The target was a phage tail protein from Burkholderiaceae.

Target sequence: MRAQATGKRLAVKDRVPIAVDPPPPTRAELANAKRAQRDAALKATDWLVSRHQDEQLLGDGTTLTADQFATLLRYRQSLREASDLPGWPNAELPSPPPFAGAQPVATV

Starting antibody Fv, numbered sequentially along each chain: VH: EVQLQESGPSLVKPSQTLSLTCSVTGDSITSGYWNWIRKFPGNKLEYMGYISFDGSTWYNPSLESRISITRDTSKNQYYLQLNSVTTEDTATYFCARMSFGSIIDYWGQGTTLTVSS VL: QAVVTQESALTTSPGETVTLTCRSSTGADADDFGANWVQEKPDHLFTGLIGGKGNRAPGVPARFSGSLIGDKAALTITGAQTEDEAIYFCALQVDGVLVFGGGTKLTVL

Structure prediction before any mutation:
């Protein structure tokens, strides 16, 4: 017997099964989901850091300007510190810079 | 050196909107988190909210229906608006930076605002 | 409606070690939580001391340290100095809201 298609779980009322809403997530569960989002956002931008460092070593110019790269590093640091902000874990994570958010993610 | 300076009126009438400016030098408000904190008579502090480097905001739920924090990055300033004030909003208002390590390290000198008819 | 409790006043002497404590009314600790500690000197001169991960702010002397002791956040001043006389506020994150304590007046005689 499954109630998983609707996100509900089974309970019994007056000896008859009924579907009920699941309990709200605990603070710990919300925090774990938010950490997963943070880790994914960091991973999604790792290649930009690696590319910039490779380009610097090659010496043929960089795709990101120095200011853009500093902005990227500050964004990534803000992700690392998100759990220390007021509003954690309910508050939204910082948004990526426009040049970091252009990477298509849904087609993988 | 990072410096923050509050400015705005010192007197506001009940039911009006309180509006304050924080001018920041020595750092960019497009980096880090920029806060408003107030101190009531009797030495009670209340954290009001922030505006982040990307312009997103968070507000203390106790104020959420009345507070708005905005910014102008070209002026390196951020702003507090608090609607429908009462005499209970009489306080000294501070802007402050939340830095690396989630430290509220640099504070303005504060501006005292009285709500009185 | 969380309340953060601090000692109202403490007295110490130069060279002594003093510990200030900070506790939420719900008893919740160790979430993703660290305590902020700030110092207020006369004329609303606020300076951040300790951040959520126990880091000292730039320029804060090493005699200031933050820790967790059971369900309390603590600020320890090892070898207190006369200039440490001030009001010390802590802030704890309770259910996602940053809540300040009532402040501890530290007197150094």
């Amino acid at each position: 017997m499954r109630a998983q298609a609707t996100g509900k779980r089974l309970a019994v009322k007056d000896r008859v099964p009924i579907a009920v809403d699941p309990p709200p997530p605990t603070r710990a569960e919300l925090a774990n989901a938010k950490r997963a989002q943070r880790d994914a956002a960091l991973k999604a931008t790792d290649w930009l850091v690696s590319r910039h460092q490779d380009e610097q070593l090659l010496g043929d110019g960089t795709t990101l300007t120095a200011d853009q790269f500093a902005t990227l590093l500050r964004y990534r640091q803000s992700l690392r510190e998100a759990s220390d902000l007021p509003g954690w874990p309910n508050a939204e994570l910082p948004s990526p810079p426009p040049f970091a958010g252009a990477q298509p993610v849904a087609t993988v | 050196e990072v410096q923050l300076q509050e400015s705005g009126p010192s007197l506001v009438k009940p039911s009006q909107t309180l509006s304050l400016t924080c001018s920041v030098t020595g750092d960019s408000i497009t980096s880090g988190y920029w806060n408003w904190i107030r101190k009531f008579p009797g030495n009670k502090l209340e954290y009001m909210g922030y505006i982040s480097f990307d312009g997103s905001t968070w507000y203390n739920p106790s104020l959420e229906s009345r507070i708005s924090i905005t910014r102008d990055t070209s002026k390196n300033q951020y702003y507090l608006q608090l609607n429908s004030v009462t005499t209970e909003d009489t306080a000294t208002y501070f802007c402050a930076r939340m830095s690396f390590g989630s430290i509220i390290d640099y504070w303005g000198q504060g501006t005292t605002l009285t709500v009185s008819s | 409606q969380a309340v953060v409790t601090q000692e109202s006043a403490l007295t110490t002497s130069p060279g002594e070690t003093v510990t200030l404590t900070c506790r939420s009314s719900t008893g919740a600790d160790a979430d993703d939580f660290g305590a902020n500690w700030v110092q207020e000197k006369p004329d609303h001169l606020f300076t951040g001391l300790i951040g959520g991960k126990g880091n000292r702010a730039p320029g804060v002397p090493a005699r200031f340290s933050g820790s967790l002791i059971g369900d309390k956040a603590a600020l320890t001043i090892t070898g207190a100095q006369t200039e440490d006389e001030a009001i010390y506020f802590c802030a704890l994150q309770v259910d996602g809201v940053l809540v300040f304590g009532g402040g501890t007046k530290l007197t150094v005689l």

All structures and effects on binding described here were computed predictions, not laboratory measurements.

The first candidate, heavy-chain Y50L + light-chain Q93Y + light-chain G96H, came out far behind the starting design in the prediction. Heavy-chain Y50 and light-chain Q93 had rested against target P86, while Q93 and light-chain G96 had hydrogen-bonded to the target backbone at L85 and G87, respectively. The candidate could not be placed reliably. Its fit around this loop may have suffered, but no single swap could be blamed.

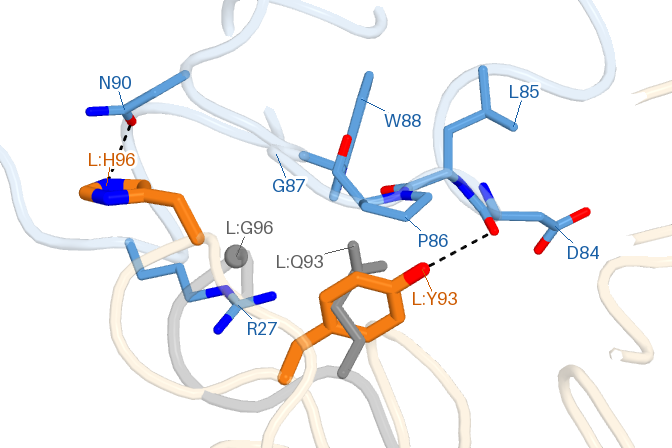
Light-chain Q93Y + G96H are shown near target L85, P86 and G87, with old side chains gray, new ones orange and target residues blue. Throughout, dashed lines are the polar contacts of just the one model drawn; a bond that most other predictions lack is treated as absent in the text.

Heavy-chain F100M finished level with the incumbent, still the starting design. In CDR-H3, the phenylalanine had lain against target helix residues Q77 and E81, whereas methionine kept only Q77. A flexible hydrophobic side chain apparently sufficed, but the swap was not retained.

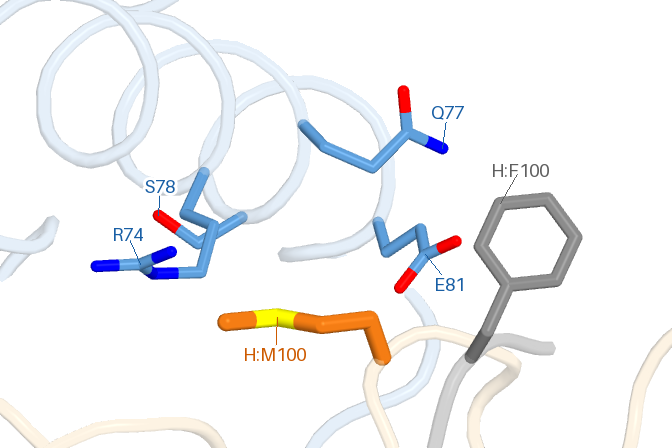
Heavy-chain F100M is shown with target R74, Q77, S78 and E81.

Light-chain D31E also left the prediction essentially unchanged and was set aside. The CDR-L1 aspartate had formed a salt bridge with target R27. The longer glutamate carried the same charge but found no lasting partner, suggesting that this bridge contributed little.

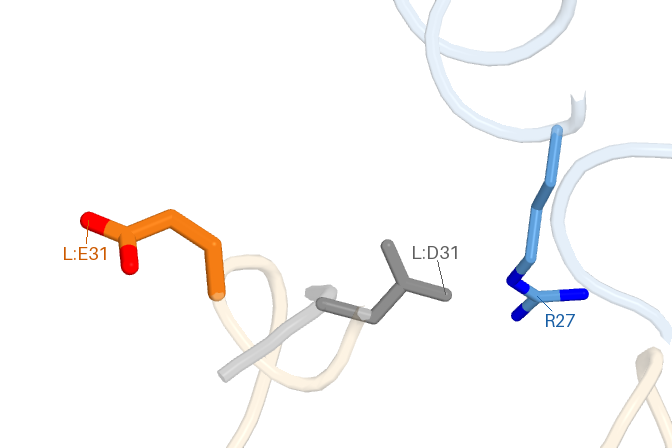
Light-chain D31E is shown with target R27.

With heavy-chain Y33N + G101Y + S102G, the candidate fell behind in the prediction. In the incumbent, these three positions had respectively touched target L85, made a backbone hydrogen bond to target E81 and leaned on target D84. No dependable binding arrangement emerged afterward. Losing an aromatic ring or crowding the glycine site could each have contributed.

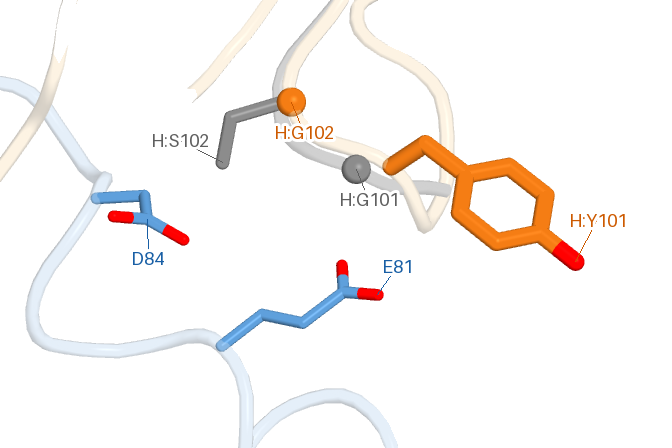
Heavy-chain G101Y + S102G are overlaid on the incumbent's pose beside target E81 and D84.

The prediction put heavy-chain Y33E + heavy-chain Y50F + light-chain D32I far behind. The tyrosines had covered target L85 and P86, and the aspartate had grazed target D84. The new complex was too uncertain to assign contacts. Placing a charge beside leucine was one plausible cost, inseparable from the loss of a hydroxyl and a carboxylate at the other two sites.

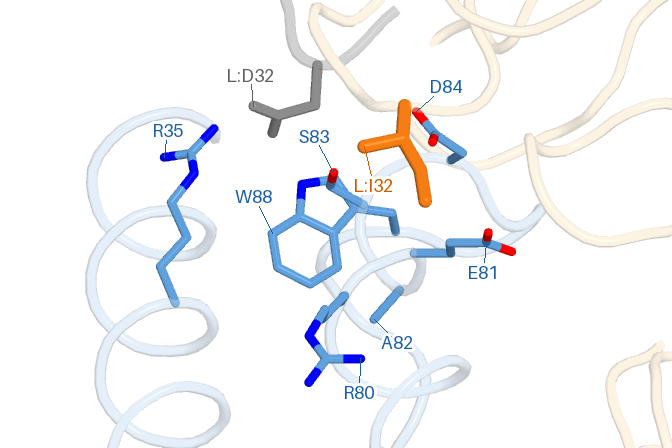
Light-chain D32I is overlaid on the incumbent's pose near target R35, D84 and W88.

Heavy-chain Y33A + W58H came out behind the incumbent. The tyrosine had met target L85, and the CDR-H2 tryptophan had spanned target P86, G87 and A91. Both replacements offered less nonpolar surface to that loop, which may explain why the candidate had no well-defined placement.

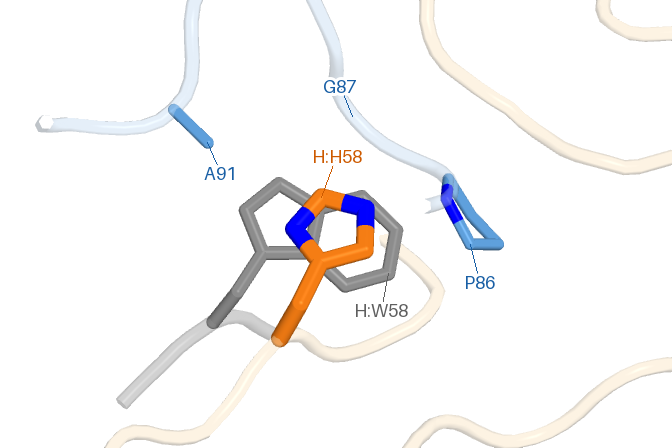
Heavy-chain W58H is shown with target P86, G87 and A91.

Light-chain G96E drew level in the prediction. This CDR-L3 position kept its backbone hydrogen bond with target G87, while glutamate added packing against target G87 and N90 and a hydrogen bond to N90. The cost of drawing a charged group out of water may have offset these additions, and glycine stayed.

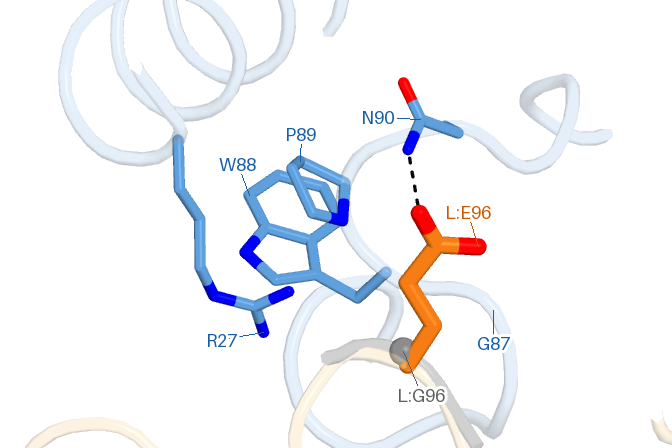
Light-chain G96E is shown near target G87, W88 and N90.

Next, heavy-chain Y50L + light-chain L98I ended behind the incumbent. Both original side chains had pressed against target P86, and the candidate's orientation was left unresolved. Aromatic rings often stack well on proline, so losing the tyrosine was a possible cause, as was the altered branching of isoleucine.

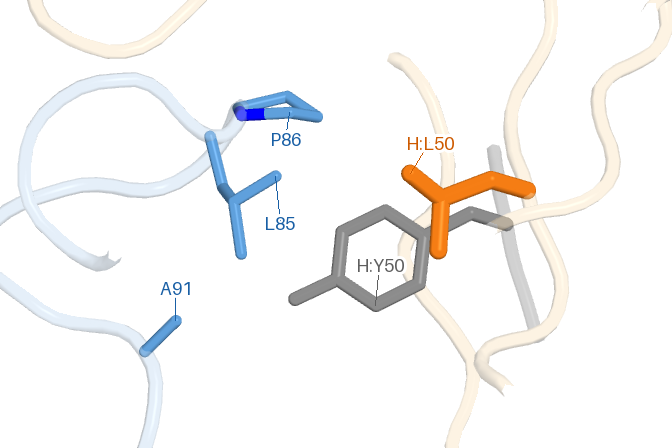
Heavy-chain Y50L is shown with target L85, P86 and A91.

Heavy-chain D54L came out ahead in the prediction and became the incumbent. The CDR-H2 aspartate had hydrogen-bonded to the backbone of target S95, whereas leucine settled against target P97. Neighboring heavy-chain F53 also exchanged its contact with target P94 for one with R74. This proline-rich stretch seemed to suit a nonpolar side chain better than a charged one, even at the price of a hydrogen bond.

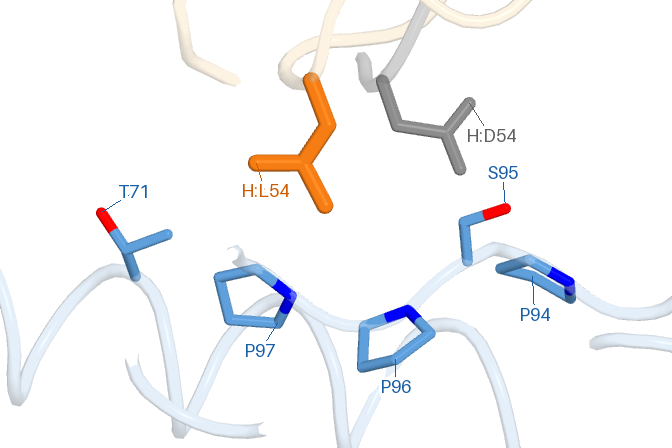
Heavy-chain D54L is shown with target T71 and P94 through P97.

Against this new incumbent, light-chain D95N made no appreciable difference and was dropped. The CDR-L3 aspartate had only brushed target R27 and N90, and asparagine still brushed R27, so there was apparently little to lose.

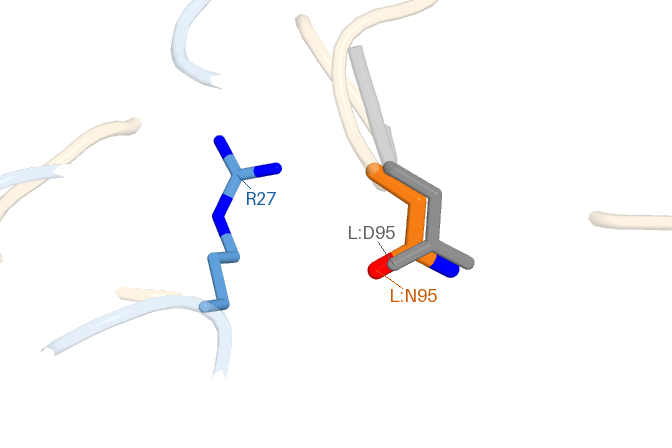
Light-chain D95N is shown with target R27.

Heavy-chain W58Y + light-chain G34S moved ahead in the prediction, and both swaps were carried forward. Tyrosine preserved the tryptophan's contacts with target P86 and G87 and reached A91, which the incumbent no longer did. In CDR-L1, serine touched and hydrogen-bonded to target D84 where glycine had lacked a stable contact. Light-chain K53 traded packing on target D84 for a hydrogen bond to S83, and light-chain D95 gained a salt bridge with target R27. Offering a hydroxyl to the target carboxylate plausibly helped, though neither swap was tested alone.

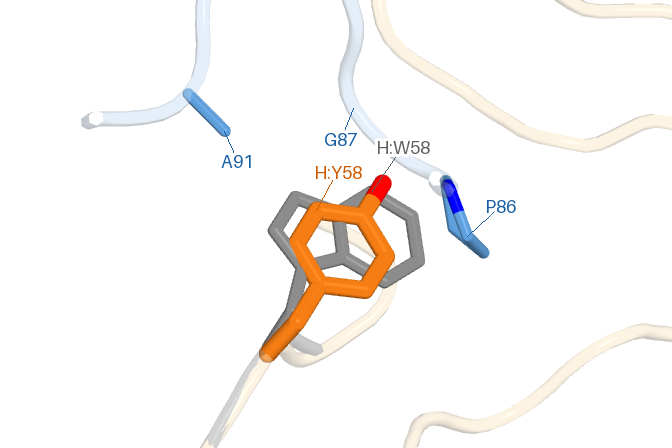
Heavy-chain W58Y is shown with target P86, G87 and A91.

Light-chain D95N, tried on this updated background, tied with the incumbent and was not kept. This time it removed a salt bridge with target R27, leaving only glancing contacts with R27 and N90. That charge pairing therefore appeared dispensable.

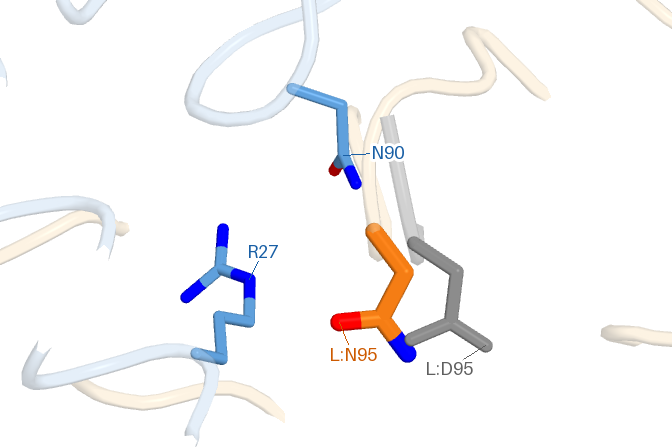
Light-chain D95N is shown with target R27 and N90.

Heavy-chain Y50R + light-chain S34P landed far behind in the prediction. Arginine replaced the tyrosine's packing on target P86 with a hydrogen bond to its backbone and a contact with L85. Proline, lacking serine's hydroxyl, scarcely reached target D84. Light-chain D32 lost its bonds to target R35 and W88, and light-chain K53 lost its bond to target S83. Together these losses apparently outweighed gains elsewhere, including heavy-chain L54 meeting target Y75.

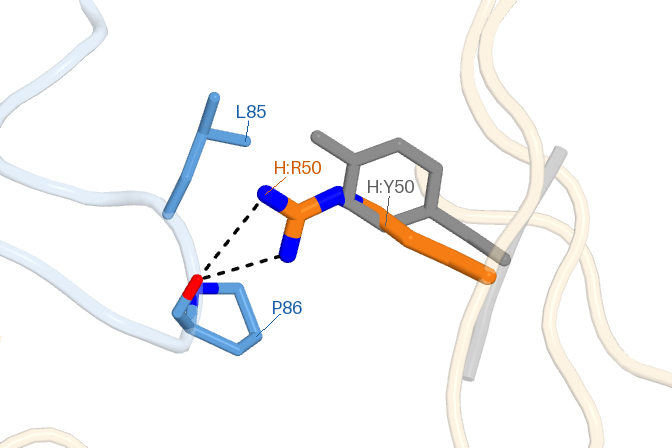
Heavy-chain Y50R is shown with target L85 and P86.

For heavy-chain Y50L + F100P, the prediction was again far behind the incumbent. Leucine still touched target P86, but proline gave up the phenylalanine's contacts with target R74, Q77 and S78 and merely skimmed E81. Light-chain S34 and K53 also lost their hydrogen bonds to target D84 and S83. Proline may have distorted CDR-H3 where methionine had been tolerated, although Y50L could have shared the blame.

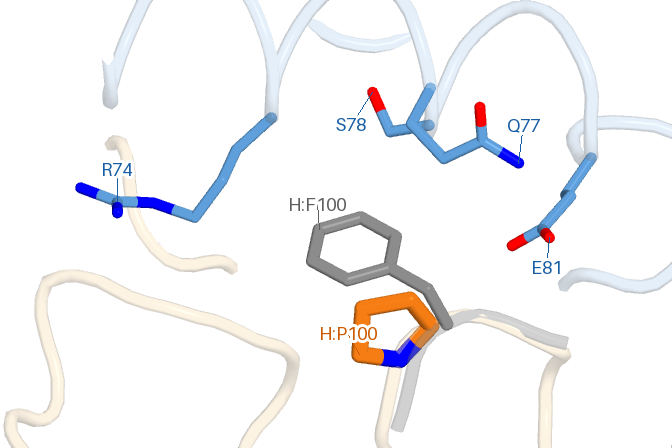
Heavy-chain F100P is shown with target R74, Q77, S78 and E81.

Heavy-chain G32L + heavy-chain S102G + light-chain D95N came out ahead, and all three swaps were kept. Heavy-chain position 32 had no persistent target contact before or after, S102G reduced contact with target D84, and D95N removed the bridge to target R27. Elsewhere, heavy-chain S31 switched from packing on target R74 to a backbone hydrogen bond with it. Heavy-chain L54 reached target T71, and heavy-chain F100 reached target E81 as heavy-chain G101 lost its bond there. The swapped residues' own contacts did not explain the gain, which may have come from loop rearrangement.

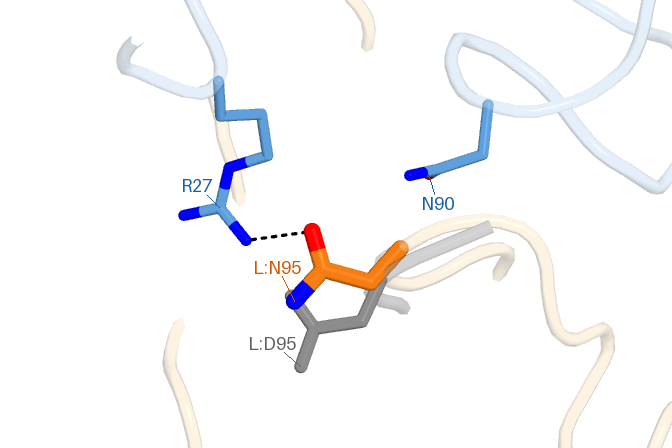
Light-chain D95N is shown beside target R27 and N90.

This candidate was the best overall, finishing far ahead of the start with a confidently predicted interface. It carried heavy-chain G32L + D54L + W58Y + S102G and light-chain G34S + D95N.

Final sequences: VH: EVQLQESGPSLVKPSQTLSLTCSVTGDSITSLYWNWIRKFPGNKLEYMGYISFLGSTYYNPSLESRISITRDTSKNQYYLQLNSVTTEDTATYFCARMSFGGIIDYWGQGTTLTVSS VL: QAVVTQESALTTSPGETVTLTCRSSTGADADDFSANWVQEKPDHLFTGLIGGKGNRAPGVPARFSGSLIGDKAALTITGAQTEDEAIYFCALQVNGVLVFGGGTKLTVL

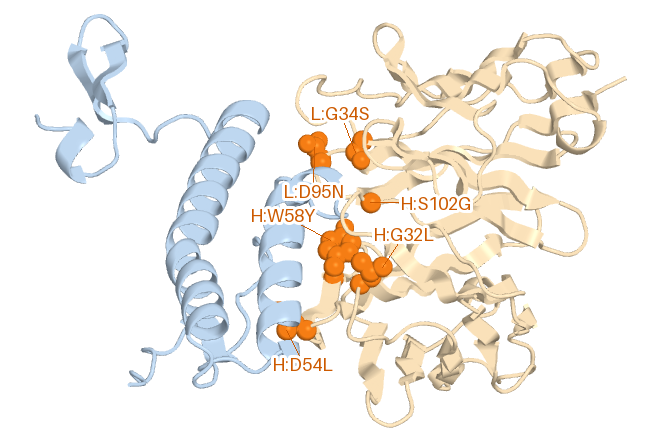
The final complex is shown with the target pale blue, the binder pale orange and side chains that differ from the start as orange spheres.

The predictions favored a largely aromatic and nonpolar cradle around target L85, P86 and G87, built from heavy-chain Y33, Y47, Y50, Y58 and M98 and light-chain L98, with light-chain Q93 bonding to the loop's backbone. They also favored hydrophobic side chains at heavy-chain 53, 54 and 100, facing the target helix from T71 to E81 and nearby P97. The polar partners lay mainly on the light chain: a small hydroxyl at 34 for target D84, lysine at 53 for target S83 and D84, and aspartate at 32 for target R35 and W88.

Salt bridges to target R27 and extra contact with target N90 brought no evident predicted benefit. The changes to avoid were replacing heavy-chain Y33 or Y50 and introducing proline at heavy-chain 100 or light-chain 34. Every candidate containing one came out behind in the prediction, although each was tested only alongside other swaps.